Reviewing a nanobody against a molybdenum cofactor synthesis domain-containing protein

The nanobody covers a patch of the target, a molybdenum cofactor synthesis domain-containing protein, where a helix meets a neighboring loop. The helix presents aromatic, aliphatic and charged side chains, and the loop adds valine, methionine and arginine. All structures and binding effects described here are computed by a structure prediction model, not measured in a laboratory.

Target sequence: MSTRGPATYDGIVSTETNVTTGTQARPQERDRLGTGRTAAVIIASTSAARGEAADTTGPILVDWLRTRGYEAPEAIVVRDGEPVGQALRTLLIDTPESERPRIIVTSGGTGLAPDDRTPEFTAELLERQSPGLIYAMWRKGLEATTSAVMSRGVAGVRGRSFVINFPGSKGGVKDGITVIDELLEHIQTSIEDTTDHGPRV

Starting nanobody: QLQLVESGGGLVQAGGSMRLSCAASGSLLYSVNGWHRQAPGKQRELVAAIIDGLTAYDDSVKGRFTISRDNTKNTVYLQMNSLKVEDTAVYYCARIDPAGGGQVYWGQGTQVTVSS

In silico complex, binder last:
Amino acid sequence: MSTRGPATYDGIVSTETNVTTGTQARPQERDRLGTGRTAAVIIASTSAARGEAADTTGPILVDWLRTRGYEAPEAIVVRDGEPVGQALRTLLIDTPESERPRIIVTSGGTGLAPDDRTPEFTAELLERQSPGLIYAMWRKGLEATTSAVMSRGVAGVRGRSFVINFPGSKGGVKDGITVIDELLEHIQTSIEDTTDHGPRV
Amino acid sequence: QLQLVESGGGLVQAGGSMRLSCAASGSLLYSVNGWHRQAPGKQRELVAAIIDGLTAYDDSVKGRFTISRDNTKNTVYLQMNSLKVEDTAVYYCARIDPAGGGQVYWGQGTQVTVSS
Repeated sequence: MSTRGPATYDGIVSTETNVTTGTQARPQERDRLGTGRTAAVIIASTSAARGEAADTTGPILVDWLRTRGYEAPEAIVVRDGEPVGQALRTLLIDTPESERPRIIVTSGGTGLAPDDRTPEFTAELLERQSPGLIYAMWRKGLEATTSAVMSRGVAGVRGRSFVINFPGSKGGVKDGITVIDELLEHIQTSIEDTTDHGPRV
Repeated sequence: QLQLVESGGGLVQAGGSMRLSCAASGSLLYSVNGWHRQAPGKQRELVAAIIDGLTAYDDSVKGRFTISRDNTKNTVYLQMNSLKVEDTAVYYCARIDPAGGGQVYWGQGTQVTVSS
């Protein structure tokens, strides 16, 4: 089952993409996936948070999500360690449920250094993990670049929010986008799939 | 608990060959396995990695080293050819599982010394 979301059916019976433009309906469907939804990007980088280095991955991720139709603010840049956990809790717990991002992506903090704790903070907030997505990212990294194999990132769901940790490098982020972008509609449909009878699982 | 045990290290002349083995106490399926090394005075660095049939190598070893995996023996290998003095290091076998919450399993390390 794949739907675009529970709120999109009413009043649009005439297959709107075929009526209005005719010649560009296919590319626009992927660009409307995020309609009515927010996404958030968290960058875990101590040097970027201090202004000592440029954040090179946040703009890539934000641009990707905006292109898919999400309302995505500029990336939230925080130091490695506890500030990453605080940012995630703000988005997933402290934010009112109706305003929580549908998609949350992080970049950085997935290596072997002591303050690379993004996976740990993320995992404790997830209700279900999606290890197959992490496996797919590892495979892609080995096919295209050498950058992804030591990423300890996790992916999964809390409520109706999907969260995934990308590596901190440009190559790792581009590999992650390549893998996740193809699956984004399916992921979103799955986490939004509810019955009209209410919150029954 | 998963254990990784390296073997095969030792002393070798420059230009020689050596094969390292990493025996796992459980299945290697659905994991990333790798070899890392730490030379005197340097940080531990990734040398080679394998997932399924896909492999990747650090530029310094491409064409000389080959990582492989035998799933029936739960063993990962590193074949090292055309060894150079700068390959001298402690070599560590590593594994990450996608469902492991980011945990890395390490072996104890095996010394490789390349003499000129």

Numbering is sequential along each chain and follows no antibody scheme. Initially, binder Tyr30, Val32, Ile51 and Leu54 lie along the target helix from Tyr135 to Glu143, and binder Asp52 forms a salt bridge with target Arg139. CDR3 reaches target Pro131, Trp138, Met150 and Arg152. Each trial is compared with the reference, the best design so far, beginning with the starting nanobody.

Trial 1, G102W in CDR3, is predicted to weaken binding. The backbone of binder Gly102 hydrogen-bonds to target Arg152, whereas the tryptophan variant cannot be placed reliably. The large ring may crowd the target loop, though there are no dependable contacts to confirm this.

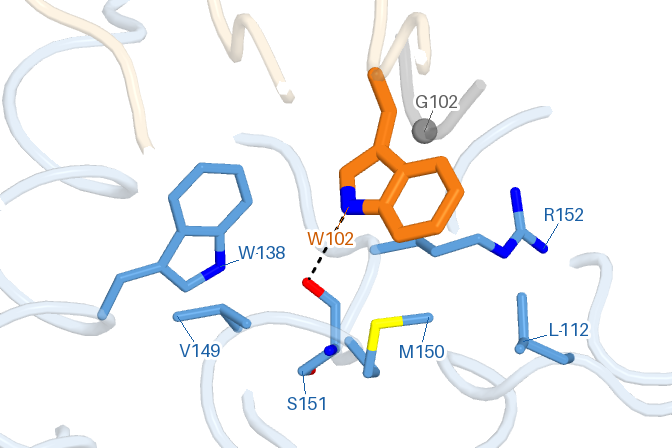
G102W, with the old residue in gray, the new one in orange and target residues, including Trp138 and Arg152, in blue. Each close-up shows one of several predicted models, with close polar atoms joined by dashes; a bond that most other predictions lack is treated as absent in the text.

Trial 2 makes the CDR3 swap G100N and underperforms in silico. Neither glycine nor asparagine holds a consistent contact here. Elsewhere, binder Gly101 gains a backbone hydrogen bond to target Arg152, while binder Ala49 leaves target Val149. This exchange does not clearly explain the result.

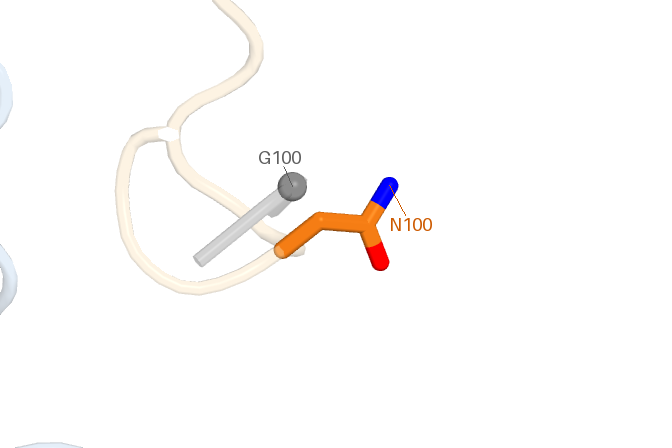
G100N, with no target residue near enough to be drawn.

In trial 3, I96V in CDR3, predicted binding is weaker. Binder Ile96 rests against target Trp138 and Met150, but valine, one carbon smaller, reaches only Trp138. The position probably needs enough hydrophobic length to span both.

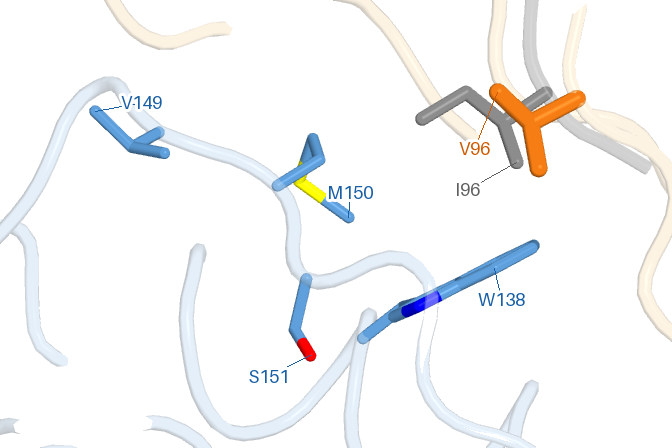
I96V beside target Trp138, Val149 and Met150.

Trial 4, A99L in CDR3, underperforms by a wide margin in silico. Binder Ala99 sits against target Pro131, and with leucine the modelled complex becomes uncertain. A spot that accommodates a methyl group may lack room for a branched side chain.

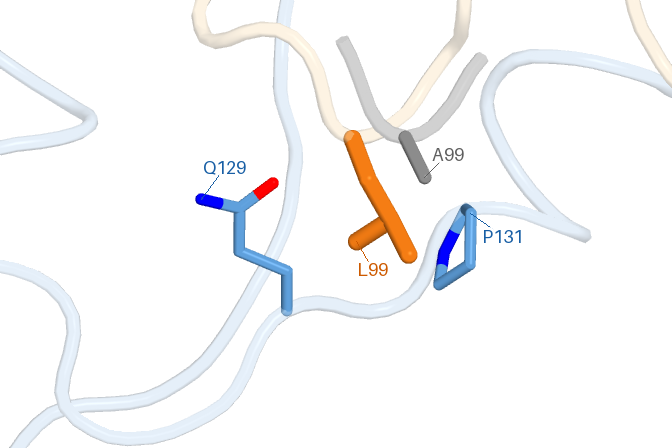
A99L near target Gln129 and Pro131.

With G102S in trial 5, predicted binding is about the same. In place of glycine's backbone hydrogen bond to target Arg152, serine lies against that arginine and hydrogen-bonds to the backbone of target Gly153. Meanwhile, packing against target Arg139 passes from binder Leu54 to Asp52. A small polar side chain seems tolerated, but the swap is not kept.

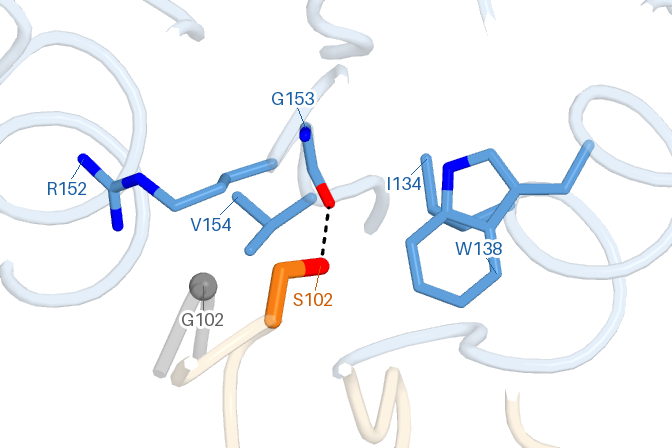
G102S near target Arg152, Gly153 and Val154.

Trial 6 combines L54F in CDR2 with P98I and G101F in CDR3, and is predicted to weaken binding greatly. In the reference, binder Leu54 meets target Arg139, Leu142 and Glu143, binder Pro98 meets target Pro131, Ile134 and Trp138, and binder Gly101 grazes target Pro119 and Val154. The variant has no trustworthy placement. Added aromatic bulk or the loss of proline's rigidity could be responsible, but the swaps cannot be separated.

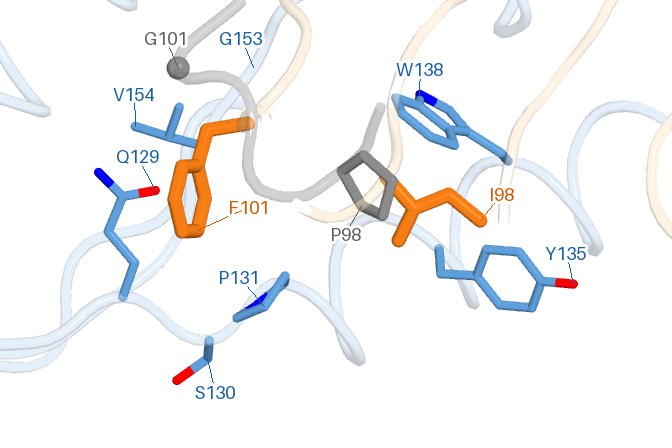
P98I and G101F laid onto the reference pose, near target Pro131, Trp138 and Val154.

Trial 7 brings together A49L in CDR2 and G101Y and V104L in CDR3, and predicted binding is far weaker. Beforehand, binder Ala49 contacts target Val149, binder Val104 contacts target Arg152, and binder Gly101 only skims the surface. Afterward, the model cannot settle on an arrangement. Every swap enlarges a side chain, so crowding is plausible, although its source is unresolved.

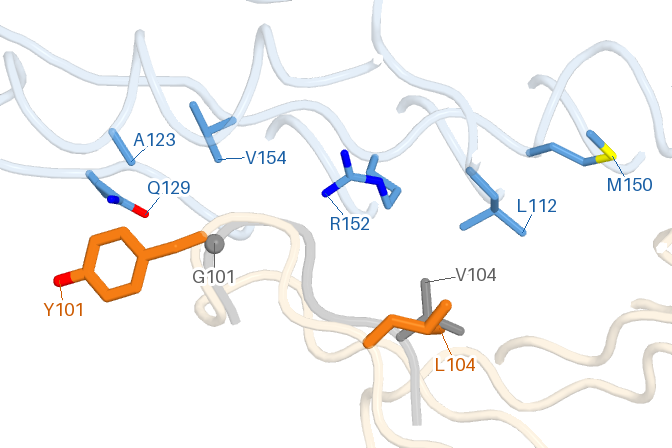
G101Y and V104L among target Leu112, Gln129, Arg152 and Val154.

Trial 8, pairing I51W in CDR2 with G102Q, underperforms heavily in silico. Binder Ile51 nestles among target Tyr135, Trp138, Arg139 and Leu142, and binder Gly102 bonds to target Arg152. The variant's position is too uncertain to show what becomes of these contacts. Tryptophan may be too large for the helix site, but glutamine could also contribute.

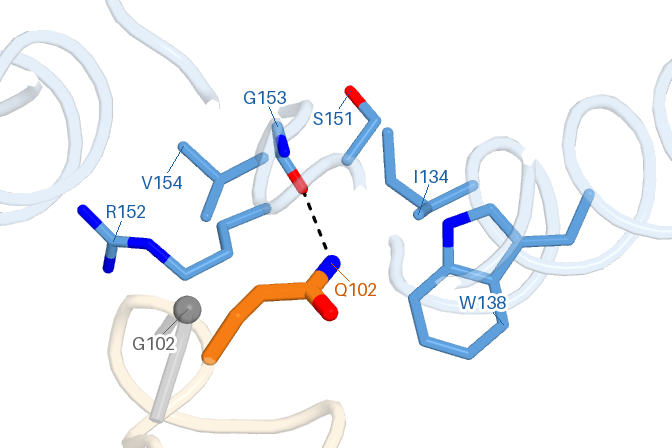
G102Q near target Ile134, Trp138 and Arg152.

In trial 9, Y30F and S31F in CDR1 with A56Y in CDR2 are predicted to weaken binding sharply. Binder Tyr30 originally leans on target Tyr135, which binder Ser31 just brushes, and binder Ala56 lightly touches target Leu142 and Thr146. No reliable complex emerges for the variant, so the lost tyrosine hydroxyl cannot be distinguished from the new rings at the rim as a cause. The starting nanobody is still the reference.

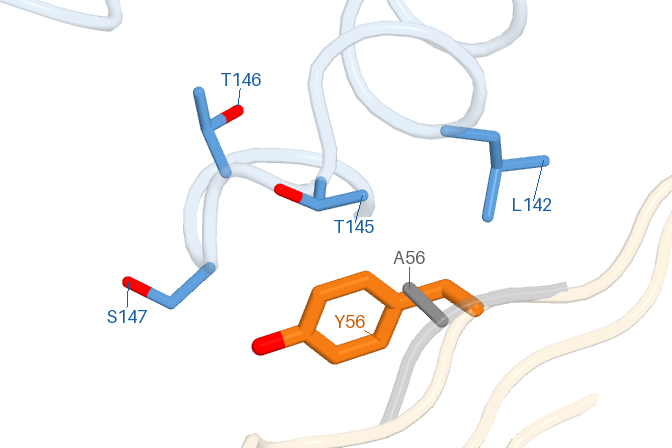
A56Y near target Leu142, Thr145, Thr146 and Ser147.

Trial 10 pairs I51L with G101P and outperforms the reference in silico. Binder Leu51 keeps isoleucine's partners, target Tyr135, Trp138, Arg139 and Leu142. Binder Pro101 rests on target Glu120, whereas glycine made only glancing contacts. Binder Gly100 also gains a backbone hydrogen bond to target Gln129, and framework Leu46 reaches target Met150. Proline may steady CDR3 in a useful shape, but neither swap is tested alone. Both enter the reference.

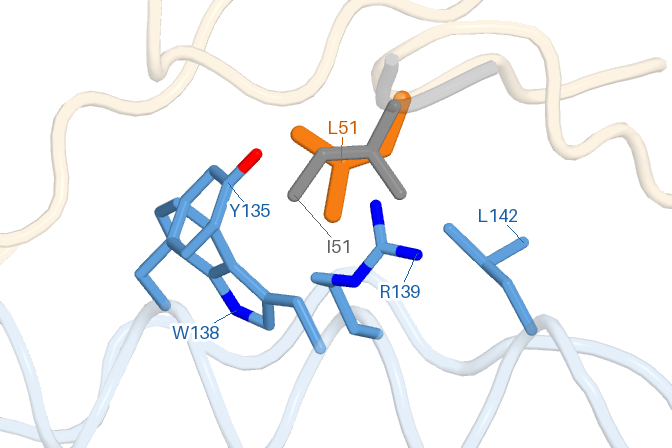
I51L among target Tyr135, Trp138, Arg139 and Leu142.

Trial 11, I96L, is predicted to strengthen binding. Leucine retains target Trp138 and Met150 and extends to Arg152. Binder Ala49 replaces Leu46 against target Met150, and binder Pro101 loses target Glu120. Taken with the valine result, this suggests that reach matters: leucine is the same size as isoleucine but branches farther from the backbone. The swap is carried forward.

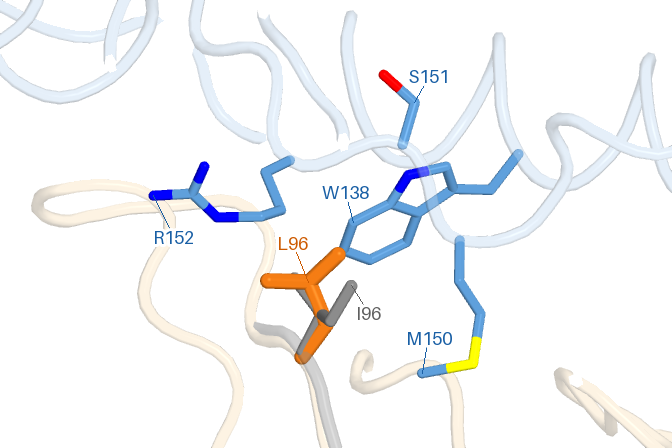
I96L beside target Trp138, Met150 and Arg152.

With V32I in CDR1, trial 12 gives stronger predicted binding. In the current setting both valine and isoleucine contact target Trp138 and Met150, and binder Leu46 regains Met150. The extra carbon may fill this hydrophobic space more snugly, although the unchanged partners cannot establish that. Ile32 joins the reference.

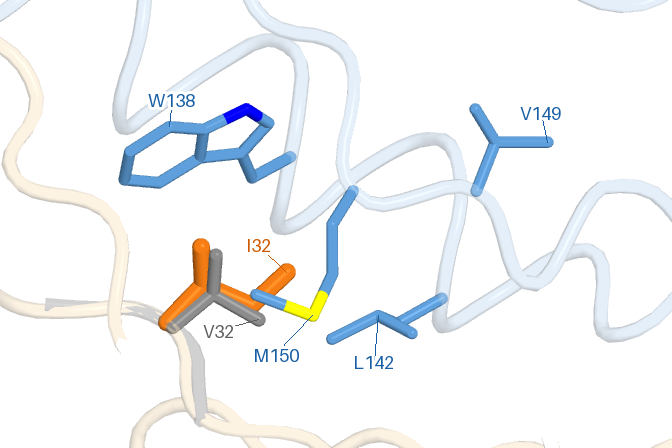
V32I among target Trp138, Leu142, Val149 and Met150.

Trial 13, D97I in CDR3, leaves predicted binding essentially unchanged. Aspartate and isoleucine alike only graze target Trp138, which may be why removing the charge matters little. Binder Asp52 gains packing against target Tyr135, while binder Ala99 loses target Pro131. The reference keeps Asp97.

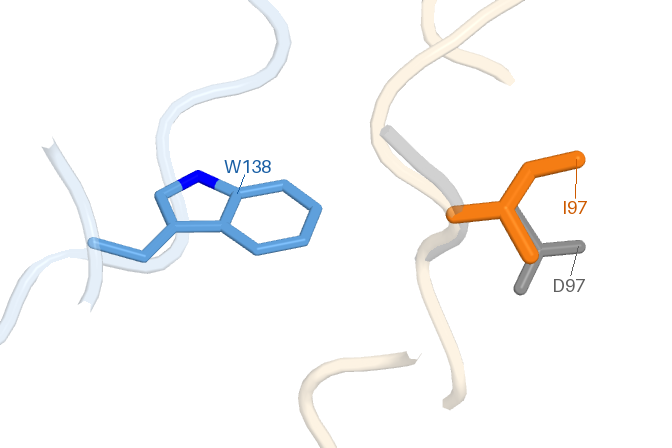
D97I beside target Trp138.

Trial 14 makes the swap L51F and underperforms in silico. Phenylalanine keeps target Tyr135, Trp138 and Arg139 but loses leucine's contact with Leu142. Binder Pro98 picks up target Tyr135, and binder Ala99 leaves target Pro131. A flat ring probably follows this helix surface less well than a branched aliphatic chain, and Leu51 stays.

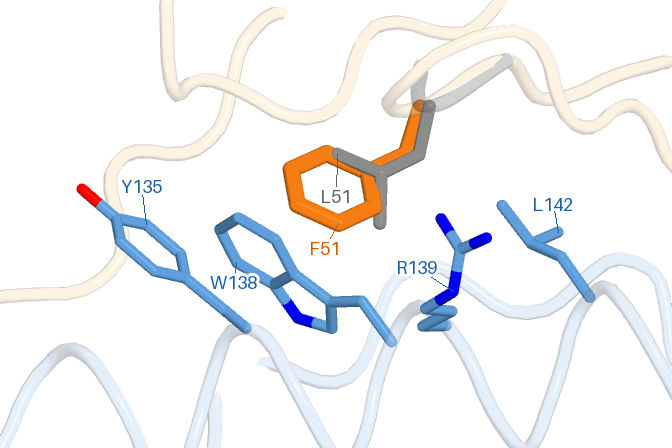
L51F among target Tyr135, Trp138, Arg139 and Leu142.

Trial 15 combines G53D in CDR2 with G102T and V104A in CDR3, and predicted binding is stronger. Binder Asp53 lightly touches target Arg139, a possible charge attraction where glycine had no lasting contact. Binder Thr102 preserves the backbone hydrogen bond to target Arg152 and adds packing against Pro119 and Glu120. Binder Ala104 only brushes target Leu112 and Arg152, giving up valine's closer contact with the arginine.

Around these swaps, binder Pro101 settles against target Ile134 and Trp138, and framework His36 meets target Leu112. Binder Leu46, Pro98 and Ala99 lose target Met150, Ile134 and Pro131, respectively. CDR3 appears to reseat itself, but no single swap can take the credit. All three are kept.

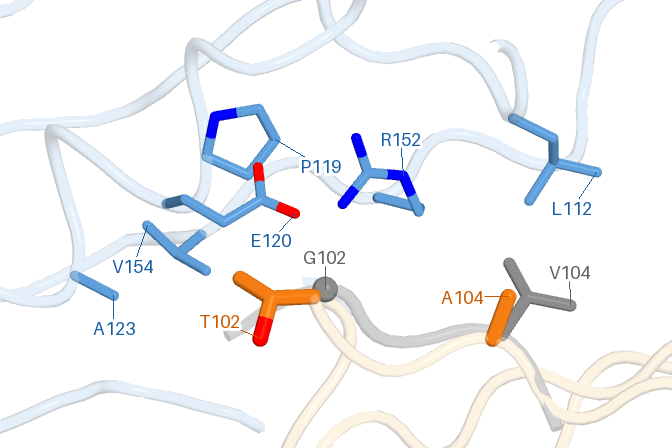
G102T and V104A near target Leu112, Pro119, Glu120 and Arg152.

The best design overall is the one from trial 15, carrying V32I, I51L, G53D, I96L, G101P, G102T and V104A. It far outperforms the starting nanobody in silico, and its interface is predicted with confidence.

Final nanobody: QLQLVESGGGLVQAGGSMRLSCAASGSLLYSINGWHRQAPGKQRELVAAILDDLTAYDDSVKGRFTISRDNTKNTVYLQMNSLKVEDTAVYYCARLDPAGPTQAYWGQGTQVTVSS

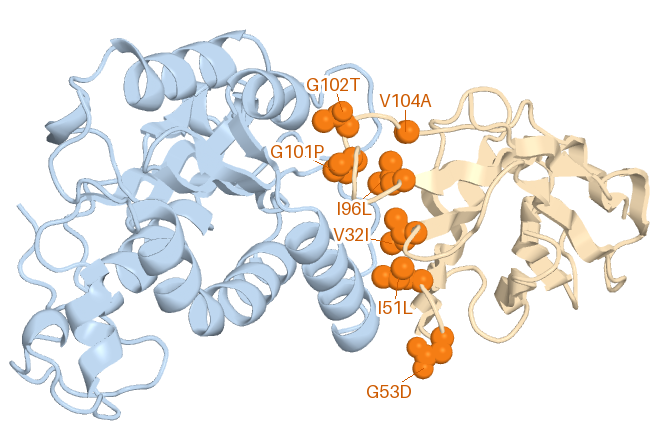
The whole final complex, with the target pale blue, the binder pale orange and side chains that differ from the start as orange spheres.

For this target, the predictions favor medium-sized aliphatic side chains gathered around its Trp138. Binder Ile32 and Leu96 link that ring to target Met150, while binder Leu51 follows the helix from Tyr135 to Leu142. Binder Tyr30 and Leu54 flank this core, and binder Asp52 hydrogen-bonds to target Tyr135 and pairs with Arg139, although these retained residues are never tested individually. In CDR3, the favored combination has prolines at 98 and 101 against target Trp138, and a small polar residue at 102 whose backbone bonds to target Arg152. Framework His36 and Trp106 cover target Leu112.

The predictions disfavor shortening binder position 96 to valine, placing an aromatic ring at 51 or 102, and introducing leucine at 99 or asparagine at 100. Rings at binder positions 31, 54, 56 and 101 also deserve caution, though they appear only in combined swaps. Overall, the modelled interface responds better to small adjustments of shape and reach than to added bulk.